Designing a nanobody against holo-[acyl-carrier-protein] synthase

The target is bacterial holo-[acyl-carrier-protein] synthase: MVGIDIVDISRIGDVVKKYGDKFLSRVFTQQELEYAGKKRRMYESLAGRFAAKEAFIKAYGKRVGWREIEIIQRGGKPSIQCRGRLYEDVSISHERAYAVAVVMIGKGE

Starting nanobody, numbered sequentially along the chain: EVQLVESGGGVVQPGGSLRLSCVASRITSKIIVGAWYRQTPGNQRDWLATIYGKTITTYADSVKGRFTVSRDNAKNTVYLQMNSLRPEDTALYYCRDYDGDYWGQGTLVTVSS

Computed backbone of the complex, before any changes:
Amino acid sequence: MVGIDIVDISRIGDVVKKYGDKFLSRVFTQQELEYAGKKRRMYESLAGRFAAKEAFIKAYGKRVGWREIEIIQRGGKPSIQCRGRLYEDVSISHERAYAVAVVMIGKGE
Amino acid sequence: EVQLVESGGGVVQPGGSLRLSCVASRITSKIIVGAWYRQTPGNQRDWLATIYGKTITTYADSVKGRFTVSRDNAKNTVYLQMNSLRPEDTALYYCRDYDGDYWGQGTLVTVSS
């Protein structure tokens, strides 16, 4: 199963400006916020993680909560941890105003 | 344009405390996600702490447990409370507003005997 999503980085900024803690705490884990908060392009990092969560939801095909999906960054490579499983077929890319993510989940996962 | 103004720097002895403030110049512009950095001569700015909205905070390992970032929305101000200061904390401290990608001019902190 393949999921793809594209996110306007400025829209992430707008939602954070409007909803603040409510949006951030509903969608992101503390570790994801810690990773993004130290980045020079913090909203780009949040947008990438948001896109990856959306792409995962599309590929997963089951109901799942935002915070059950955690993007983990190790050595510059993203992975997704969800419900005790690690999904490594994840790619996140950025171009100017957009972030895009692709997630592939094997059959039976 | 929006300008950020840091204040509260000064000279303090090791083990002492200081509270830095960062204020946005425009009343209608709010610092929603703010961060603190510091810089020594010849080096890049080092990230210290970020505050998201009102209550969500993150810290660099080097300052975790000693520094606390906070905010007062009514004053559009972000604070950095620095406790247990060490000589290696001597630096120019900068505030950053991620919403507009703005920086302040910096406030100097000197920790010396």

All structures and binding outcomes here are computed predictions, not measurements.

Problem: Round 1 makes T50->Y + I56->H in the nanobody's CDR2 loop. How does it compare with the starting design?

Solution: It ranks far worse, and the starting design remains the parent sequence. Nanobody T50 lies against target G37 and hydrogen-bonds to its backbone, while I56 rests on target D21, L24 and L33. The variant cannot be placed reliably on the target, so its contacts are unknown. The new rings may be too bulky for these sites.

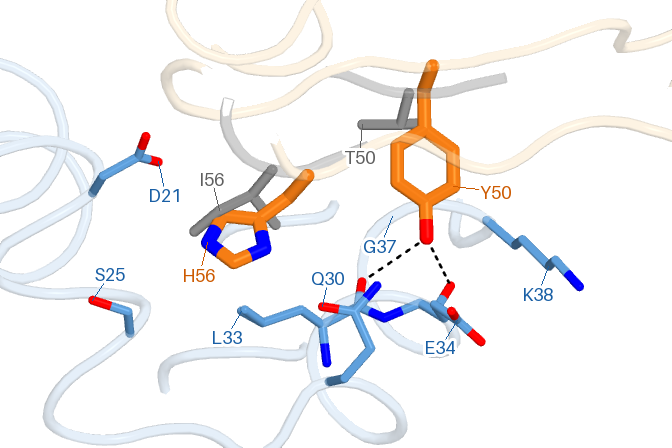
T50->Y + I56->H near target D21, L33 and G37, with old side chains gray, new ones orange and target residues blue. Dashes in these pictures mark polar contacts in a single prediction; the text follows the consensus of the predictions, so the two can differ.

Problem: Round 2 tries T58->V + Y98->F, removing hydroxyls from CDR2 and CDR3. What happens?

Solution: Computed binding goes up, and this becomes the parent sequence. V58 keeps the threonine's contacts with target L33 and E34. F98 stays against target M42 but gives up hydrogen bonds to the backbone of target G37 and K39. A nonpolar valine may suit the neighboring leucine, although the gain cannot be assigned to either mutation.

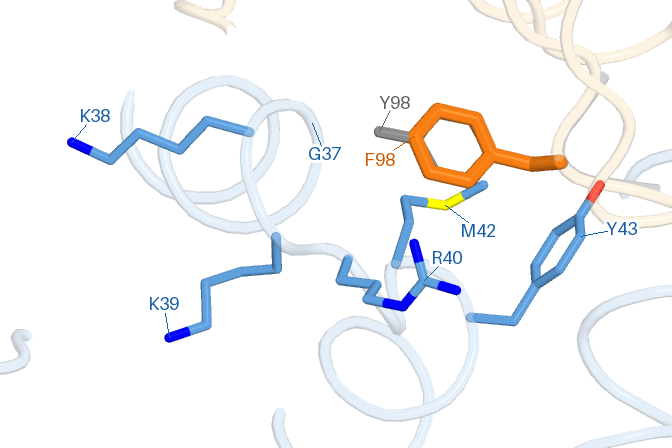
Y98->F beside target G37, K39 and M42.

Problem: Round 3 makes CDR2 more hydrophobic with T50->I + G53->A. How does it rank?

Solution: It ranks worse and is dropped. I50 still touches target G37 but has no hydroxyl to bond with its backbone. A53 reaches target G20, whereas the glycine only grazed target D21. The lost hydrogen bond is a plausible cost, as is fitting a larger side chain so close to the target's main chain.

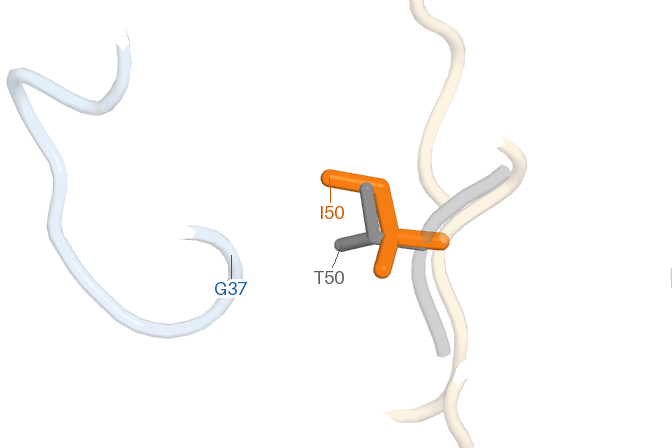
T50->I beside target G37.

Problem: Round 4 pairs CDR1 and CDR3 mutations, I32->F + F98->M. What is the effect?

Solution: Computed binding is about unchanged, and the parent sequence stays. F32 extends the isoleucine's contact with target K17 to V16 and G20, while M98 rests on target M42 as the phenylalanine did. Both sites seem to accept these hydrophobic replacements, unless opposing effects cancel. Touching more of the target does not necessarily improve a design.

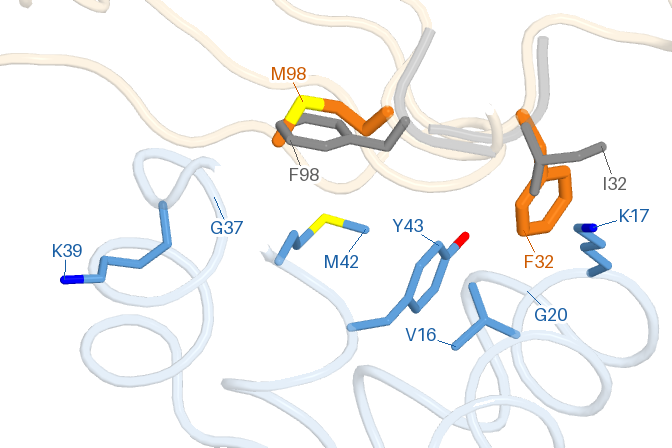
I32->F + F98->M with target V16, K17, G20 and M42.

Problem: What follows from Y59->H + D99->T, in CDR2 and CDR3, in round 5?

Solution: The variant is expected to be a weaker binder and is set aside. Nanobody position 59 only brushes target E34 with either side chain. D99 lies against target Y43 and hydrogen-bonds to it, whereas T99 touches target K17 instead. Nanobody I56 also loses contact with target L24. A carboxylate is a good partner for a tyrosine hydroxyl, so losing that pairing is a likely cost.

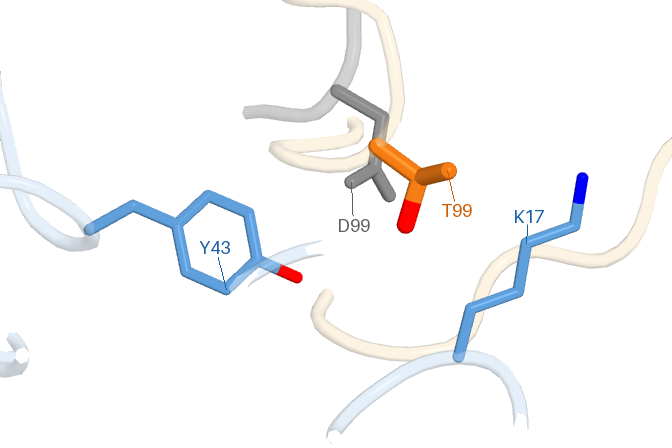
D99->T with target K17 and Y43.

Problem: Round 6 makes the conservative mutations Y52->F + R96->K in CDR2 and CDR3. How do they fare?

Solution: The pair is computed to be unfavorable and is not kept. F52 retains the ring's contacts with target L24, L33, G37 and M42, but cannot hydrogen-bond to the backbone of L33 and G37. K96 hardly reaches target R40, whose backbone the arginine bonded to. Each mutation preserves general character while removing specific polar contacts, and either may be responsible.

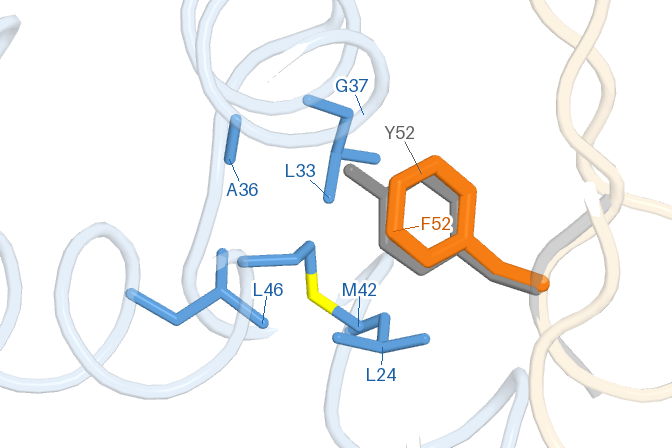
Y52->F among target L24, L33, G37 and M42.

Problem: Round 7 puts T50->E + Y52->G into CDR2. What is predicted?

Solution: It is predicted to bind far more weakly, so the parent sequence stands. No dependable binding arrangement emerges. Glycine removes the ring that sat among target L24, L33 and M42, and glutamate brings a charge to where threonine bonded to the backbone of target G37. An empty space and a poorly paired charge could both contribute.

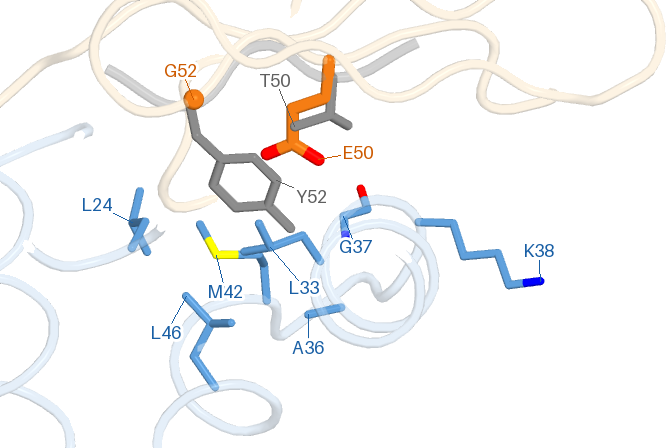
T50->E + Y52->G laid onto the parent sequence's pose, near target L24, L33, G37 and M42.

Problem: In round 8, CDR2 and CDR3 receive I56->F + F98->R. Which way does computed binding move?

Solution: It goes down sharply, and the variant is discarded. In the parent sequence, I56 touches target D21, L24 and S25, and F98 leans on target M42. The variant has no trustworthy modelled position, so one can only suspect that phenylalanine crowds its site or that charged arginine is a poor substitute for a ring beside methionine.

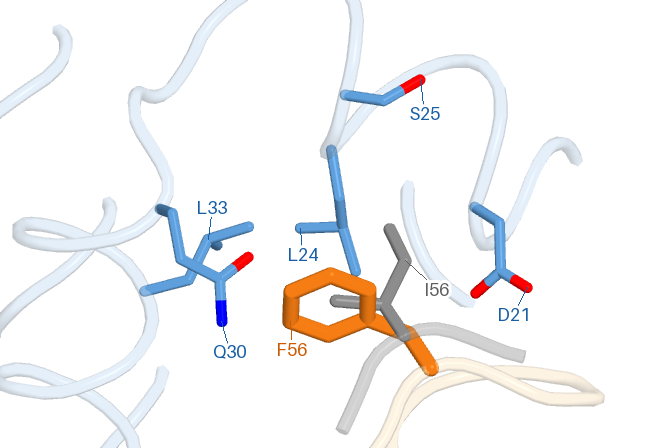
I56->F near target D21, L24 and S25.

Problem: Round 9 tests Y52->D + R96->N in the same loops. What results?

Solution: The design ranks far worse and is not kept. Its placement on the target is uncertain. Aspartate is short and charged, probably a poor match for the hydrophobic target residues around nanobody Y52. Asparagine may also be too short to reach target R40 as the arginine did.

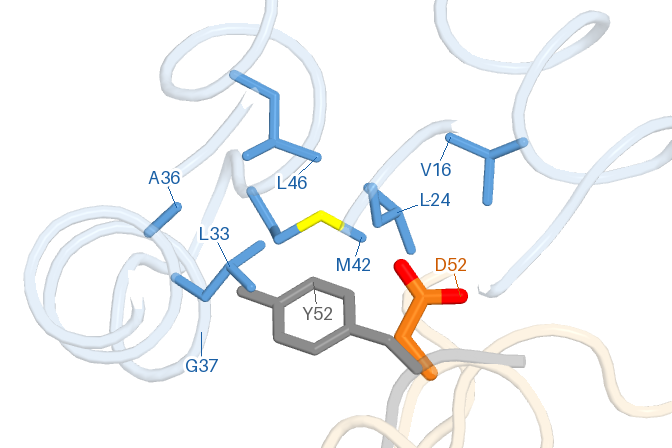
Y52->D laid onto the parent sequence's pose, among target L24, L33, M42 and L46.

Problem: Round 10 combines G53->A + I56->T in CDR2. How does it compare?

Solution: It is predicted to bind more tightly and becomes the parent sequence. T56 keeps contact with target L24 and now hydrogen-bonds to target D21 through both side chain and backbone. A53 settles against target G20 and D21, where glycine made little contact. Nanobody Y52 gains contact with target L46, while K54 loses its backbone bond to target D21.

Threonine offers a hydroxyl and a methyl, which seems apt for a site with an aspartate beside a leucine. G53->A also appeared in round 3 with the opposite outcome, so the accompanying mutation matters.

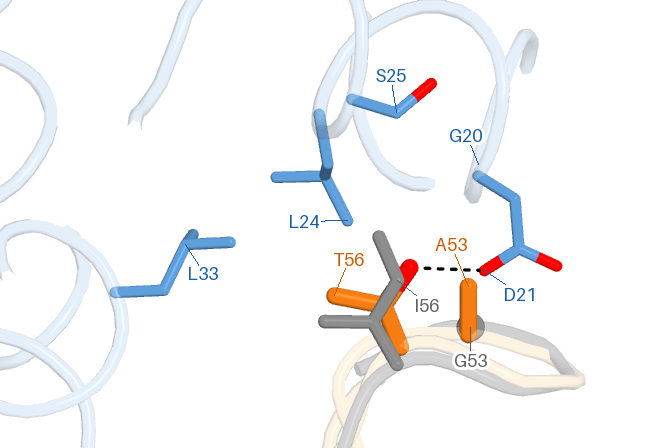
G53->A + I56->T with target G20, D21 and L24.

Problem: Round 11 places aromatic residues in CDR1 and CDR2 with I32->W + T56->Y. What is expected?

Solution: It is expected to be a much weaker binder and is dropped. W32 holds no stable contact, whereas isoleucine touched target K17. Y56 spreads over target D21, L24, S25 and L33 but lacks the threonine's hydrogen bonds to D21. Nearby, nanobody T57 loses its backbone bond to target Q30, and V58 trades target L33 for G37. Although nanobody K54 regains its bond to target D21, the large ring appears to unsettle CDR2.

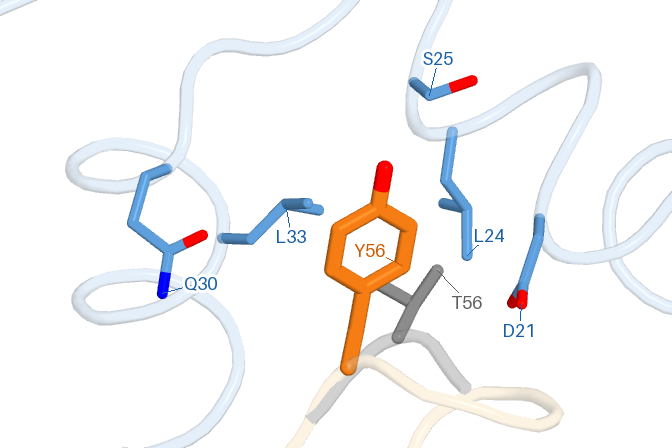
T56->Y near target D21, L24, Q30 and L33.

Problem: How does round 12 turn out, with T56->N + F98->D in CDR2 and CDR3?

Solution: Computed binding falls steeply, leaving the parent sequence in place. N56 preserves the hydrogen bonds to target D21 and touches target L24 and L33. D98 remains against target M42, bonds to its backbone and reaches target Y43, but nanobody D99 loses its hold on Y43 altogether. Removing the ring and placing two acids side by side may be the larger cost, though neither mutation is tested alone.

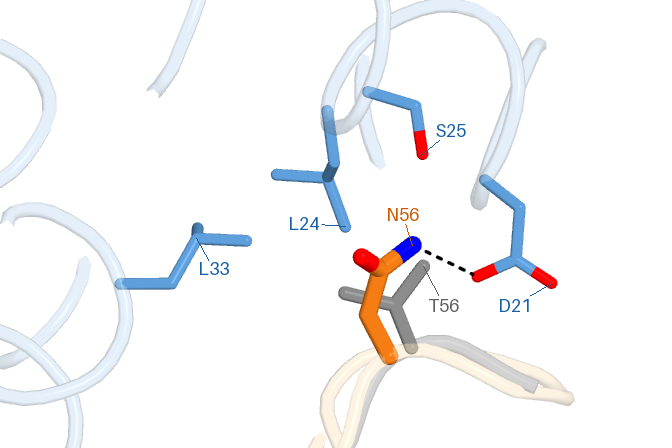
T56->N with target D21, L24 and L33.

Problem: Round 13 makes R96->Y + F98->Y, both in CDR3. What is the outcome?

Solution: The pair is computed to be favorable and is carried into the parent sequence. R96 bonded to the backbone of target R40 but brought its own positive charge to that arginine. Y96 lies against R40 and hydrogen-bonds to it without that charge. Y98, the starting residue restored, keeps target M42 and recovers a bond to the backbone of target G37. Nanobody framework residue W103 now meets R40 too. Aromatic rings often pair well with arginine, which may explain part of the gain.

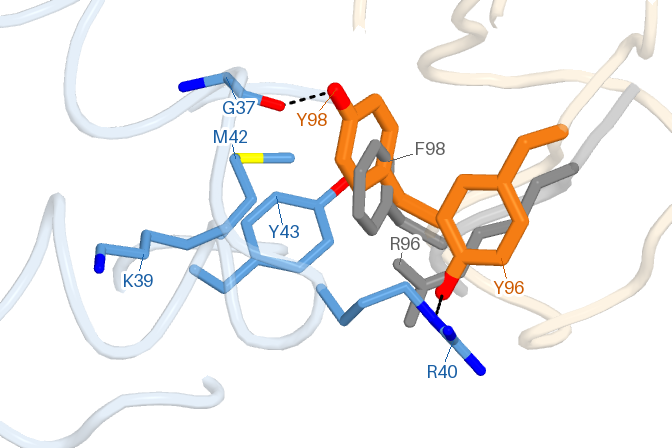
R96->Y + F98->Y with target G37, R40 and M42.

Problem: Round 14 introduces Y52->N + D101->G in CDR2 and CDR3. Where does it rank?

Solution: It ranks far below the parent sequence and is discarded. No reliable complex is predicted. Asparagine can form hydrogen bonds, but probably cannot span target L24, L33 and M42 as tyrosine does. Glycine also removes the salt bridge between nanobody D101 and target R40, so separate parts of the interface lose support together.

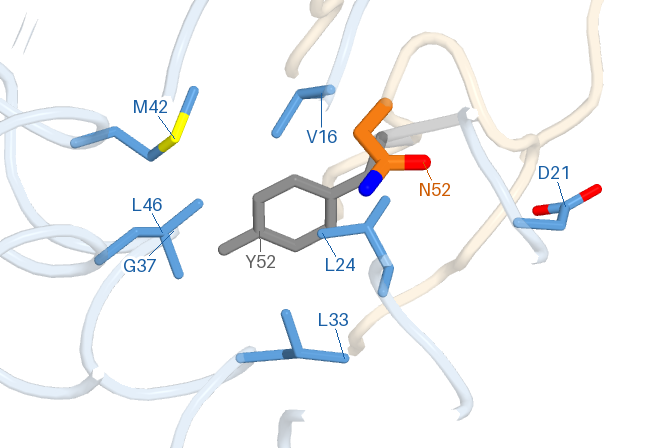
Y52->N laid onto the parent sequence's pose, near target L24, L33, G37 and M42.

Problem: What do V33->R + T57->N, in CDR1 and CDR2, do in round 15?

Solution: The variant is predicted to bind more weakly and is not retained. V33 sits against target M42 and Y43, while R33 meets target K17 instead. N57 loses the backbone hydrogen bond to target Q30. Also gone are nanobody I32's contact with target K17, Y96's bond to target R40 and D99's packing against target Y43. A compact nonpolar residue may fit position 33 better than a long charged one.

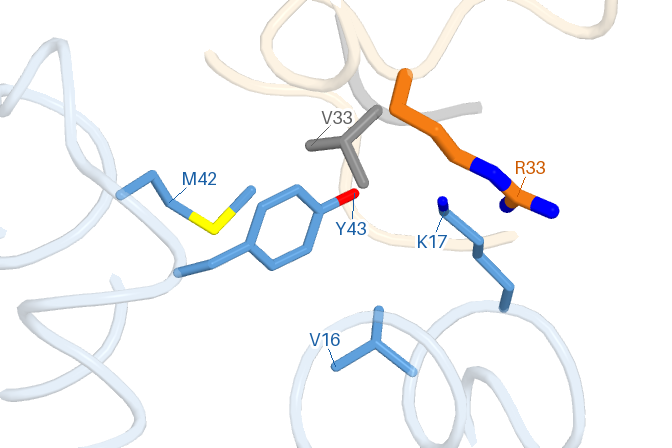
V33->R with target K17, M42 and Y43.

Problem: Round 16 tries T50->D + Y96->Q in CDR2 and CDR3. How does the design respond?

Solution: The change is computed to be strongly unfavorable and is dropped. The nanobody adopts a different pose, in which these positions leave target G37 and R40. D50 forms a salt bridge with target R63, which Q96 only skims. The new charge pair apparently does not make up for losing the earlier arrangement.

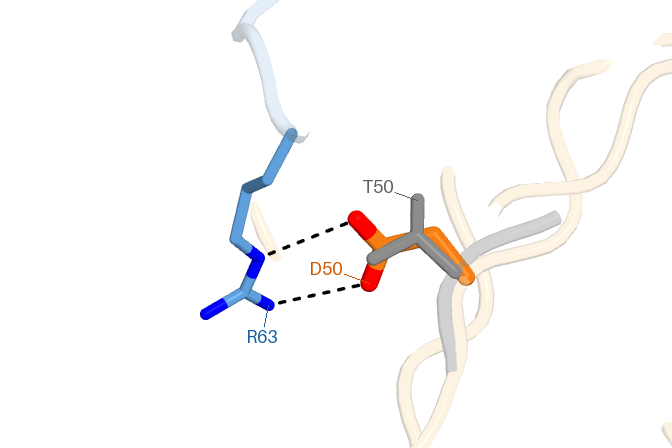
T50->D beside target R63, with the old binder laid onto the new pose.

Problem: Round 17 applies V58->L + Y98->R to the same loops. What is the prediction?

Solution: A much weaker binder is expected, and the parent sequence stays. L58 still touches target L33 and E34. R98 still meets target M42 and bonds to the backbone of target G37, now adding K39. These direct contacts do not explain so large a fall. Losses nearby may contribute: nanobody T57 no longer bonds to target Q30, and framework K64 loses its salt bridge with target E34.

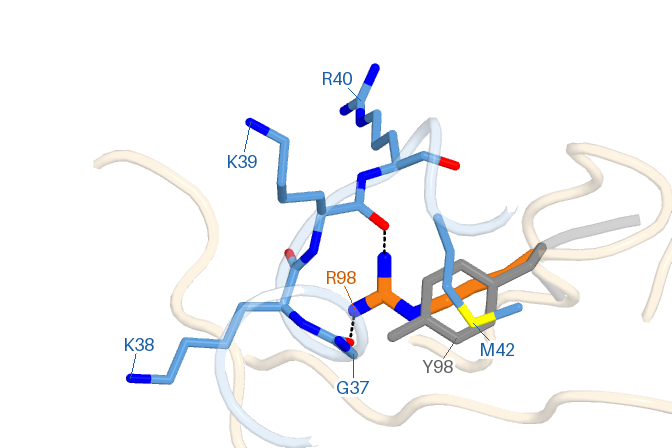
Y98->R beside target G37, K39 and M42.

Problem: In round 18, CDR2 and CDR3 take T56->N + Y96->D. What happens to computed binding?

Solution: It goes far down, and neither mutation is kept. D96 forms a salt bridge with target R40, and the backbones of nanobody G100 and Y102 also bond to that arginine. However, nanobody N56 loses the hydrogen bonds to target D21, T55 its backbone bond to D21, T50 its contact with target G37, and D99 its bond to target Y43. Since N56 held D21 in round 12, a rearrangement around R40 may be loosening the rest of the interface.

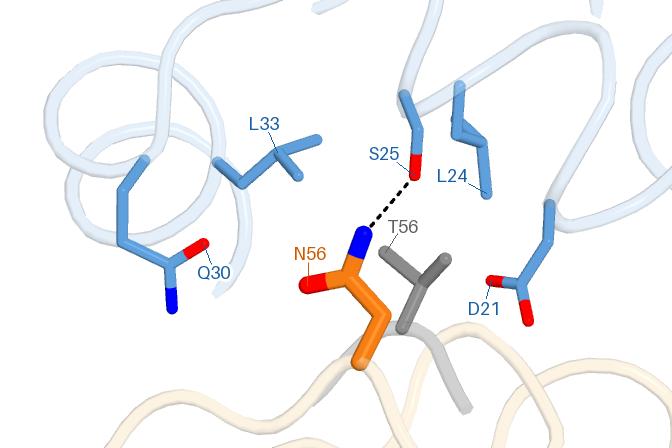
T56->N near target D21, L24, S25 and L33.

The best design is that of round 13. It carries G53->A + I56->T + T58->V + R96->Y and ranks far better than the start. Its sequence is: EVQLVESGGGVVQPGGSLRLSCVASRITSKIIVGAWYRQTPGNQRDWLATIYAKTTTVYADSVKGRFTVSRDNAKNTVYLQMNSLRPEDTALYYCYDYDGDYWGQGTLVTVSS

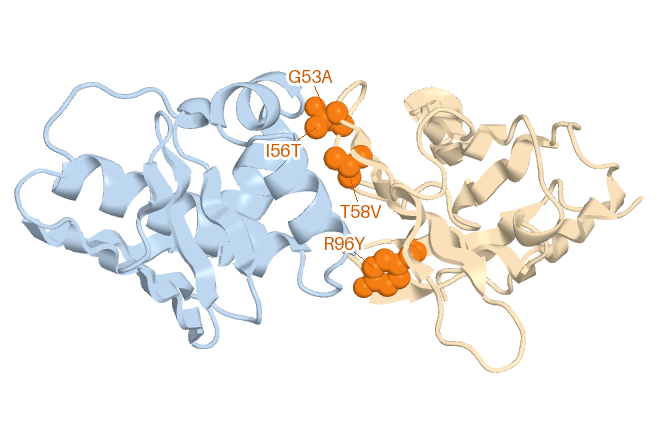
The final complex, with the target pale blue, the nanobody pale orange and side chains that differ from the start as orange spheres.

The predictions favor a binder whose CDR2 fits closely against the target's helices. Nanobody Y52 appears central, with its ring among target L24, L33 and M42 and its hydroxyl bonded to the target's backbone. Around it they favor small side chains: threonine at 50 against target G37, alanine at 53 and threonines at 55 and 56 around target D21, and valine at 58 by target L33. Nanobody T57 bonds to target Q30, and framework W47 and K64 add support at target G37 and E34.

In CDR3, the predictions favor tyrosine at 96 and aspartate at 101 around target R40, an aromatic residue or methionine at 98 against target M42, and aspartate at 99 for target Y43. In CDR1, I32 and V33 supply nonpolar contact. Because the mutations come in pairs, these individual preferences are inferences. The predictions argue against replacing Y52, putting bulk or charge at 50, rings at 56 or charge at 98, and gaining a salt bridge at the expense of the surrounding fit.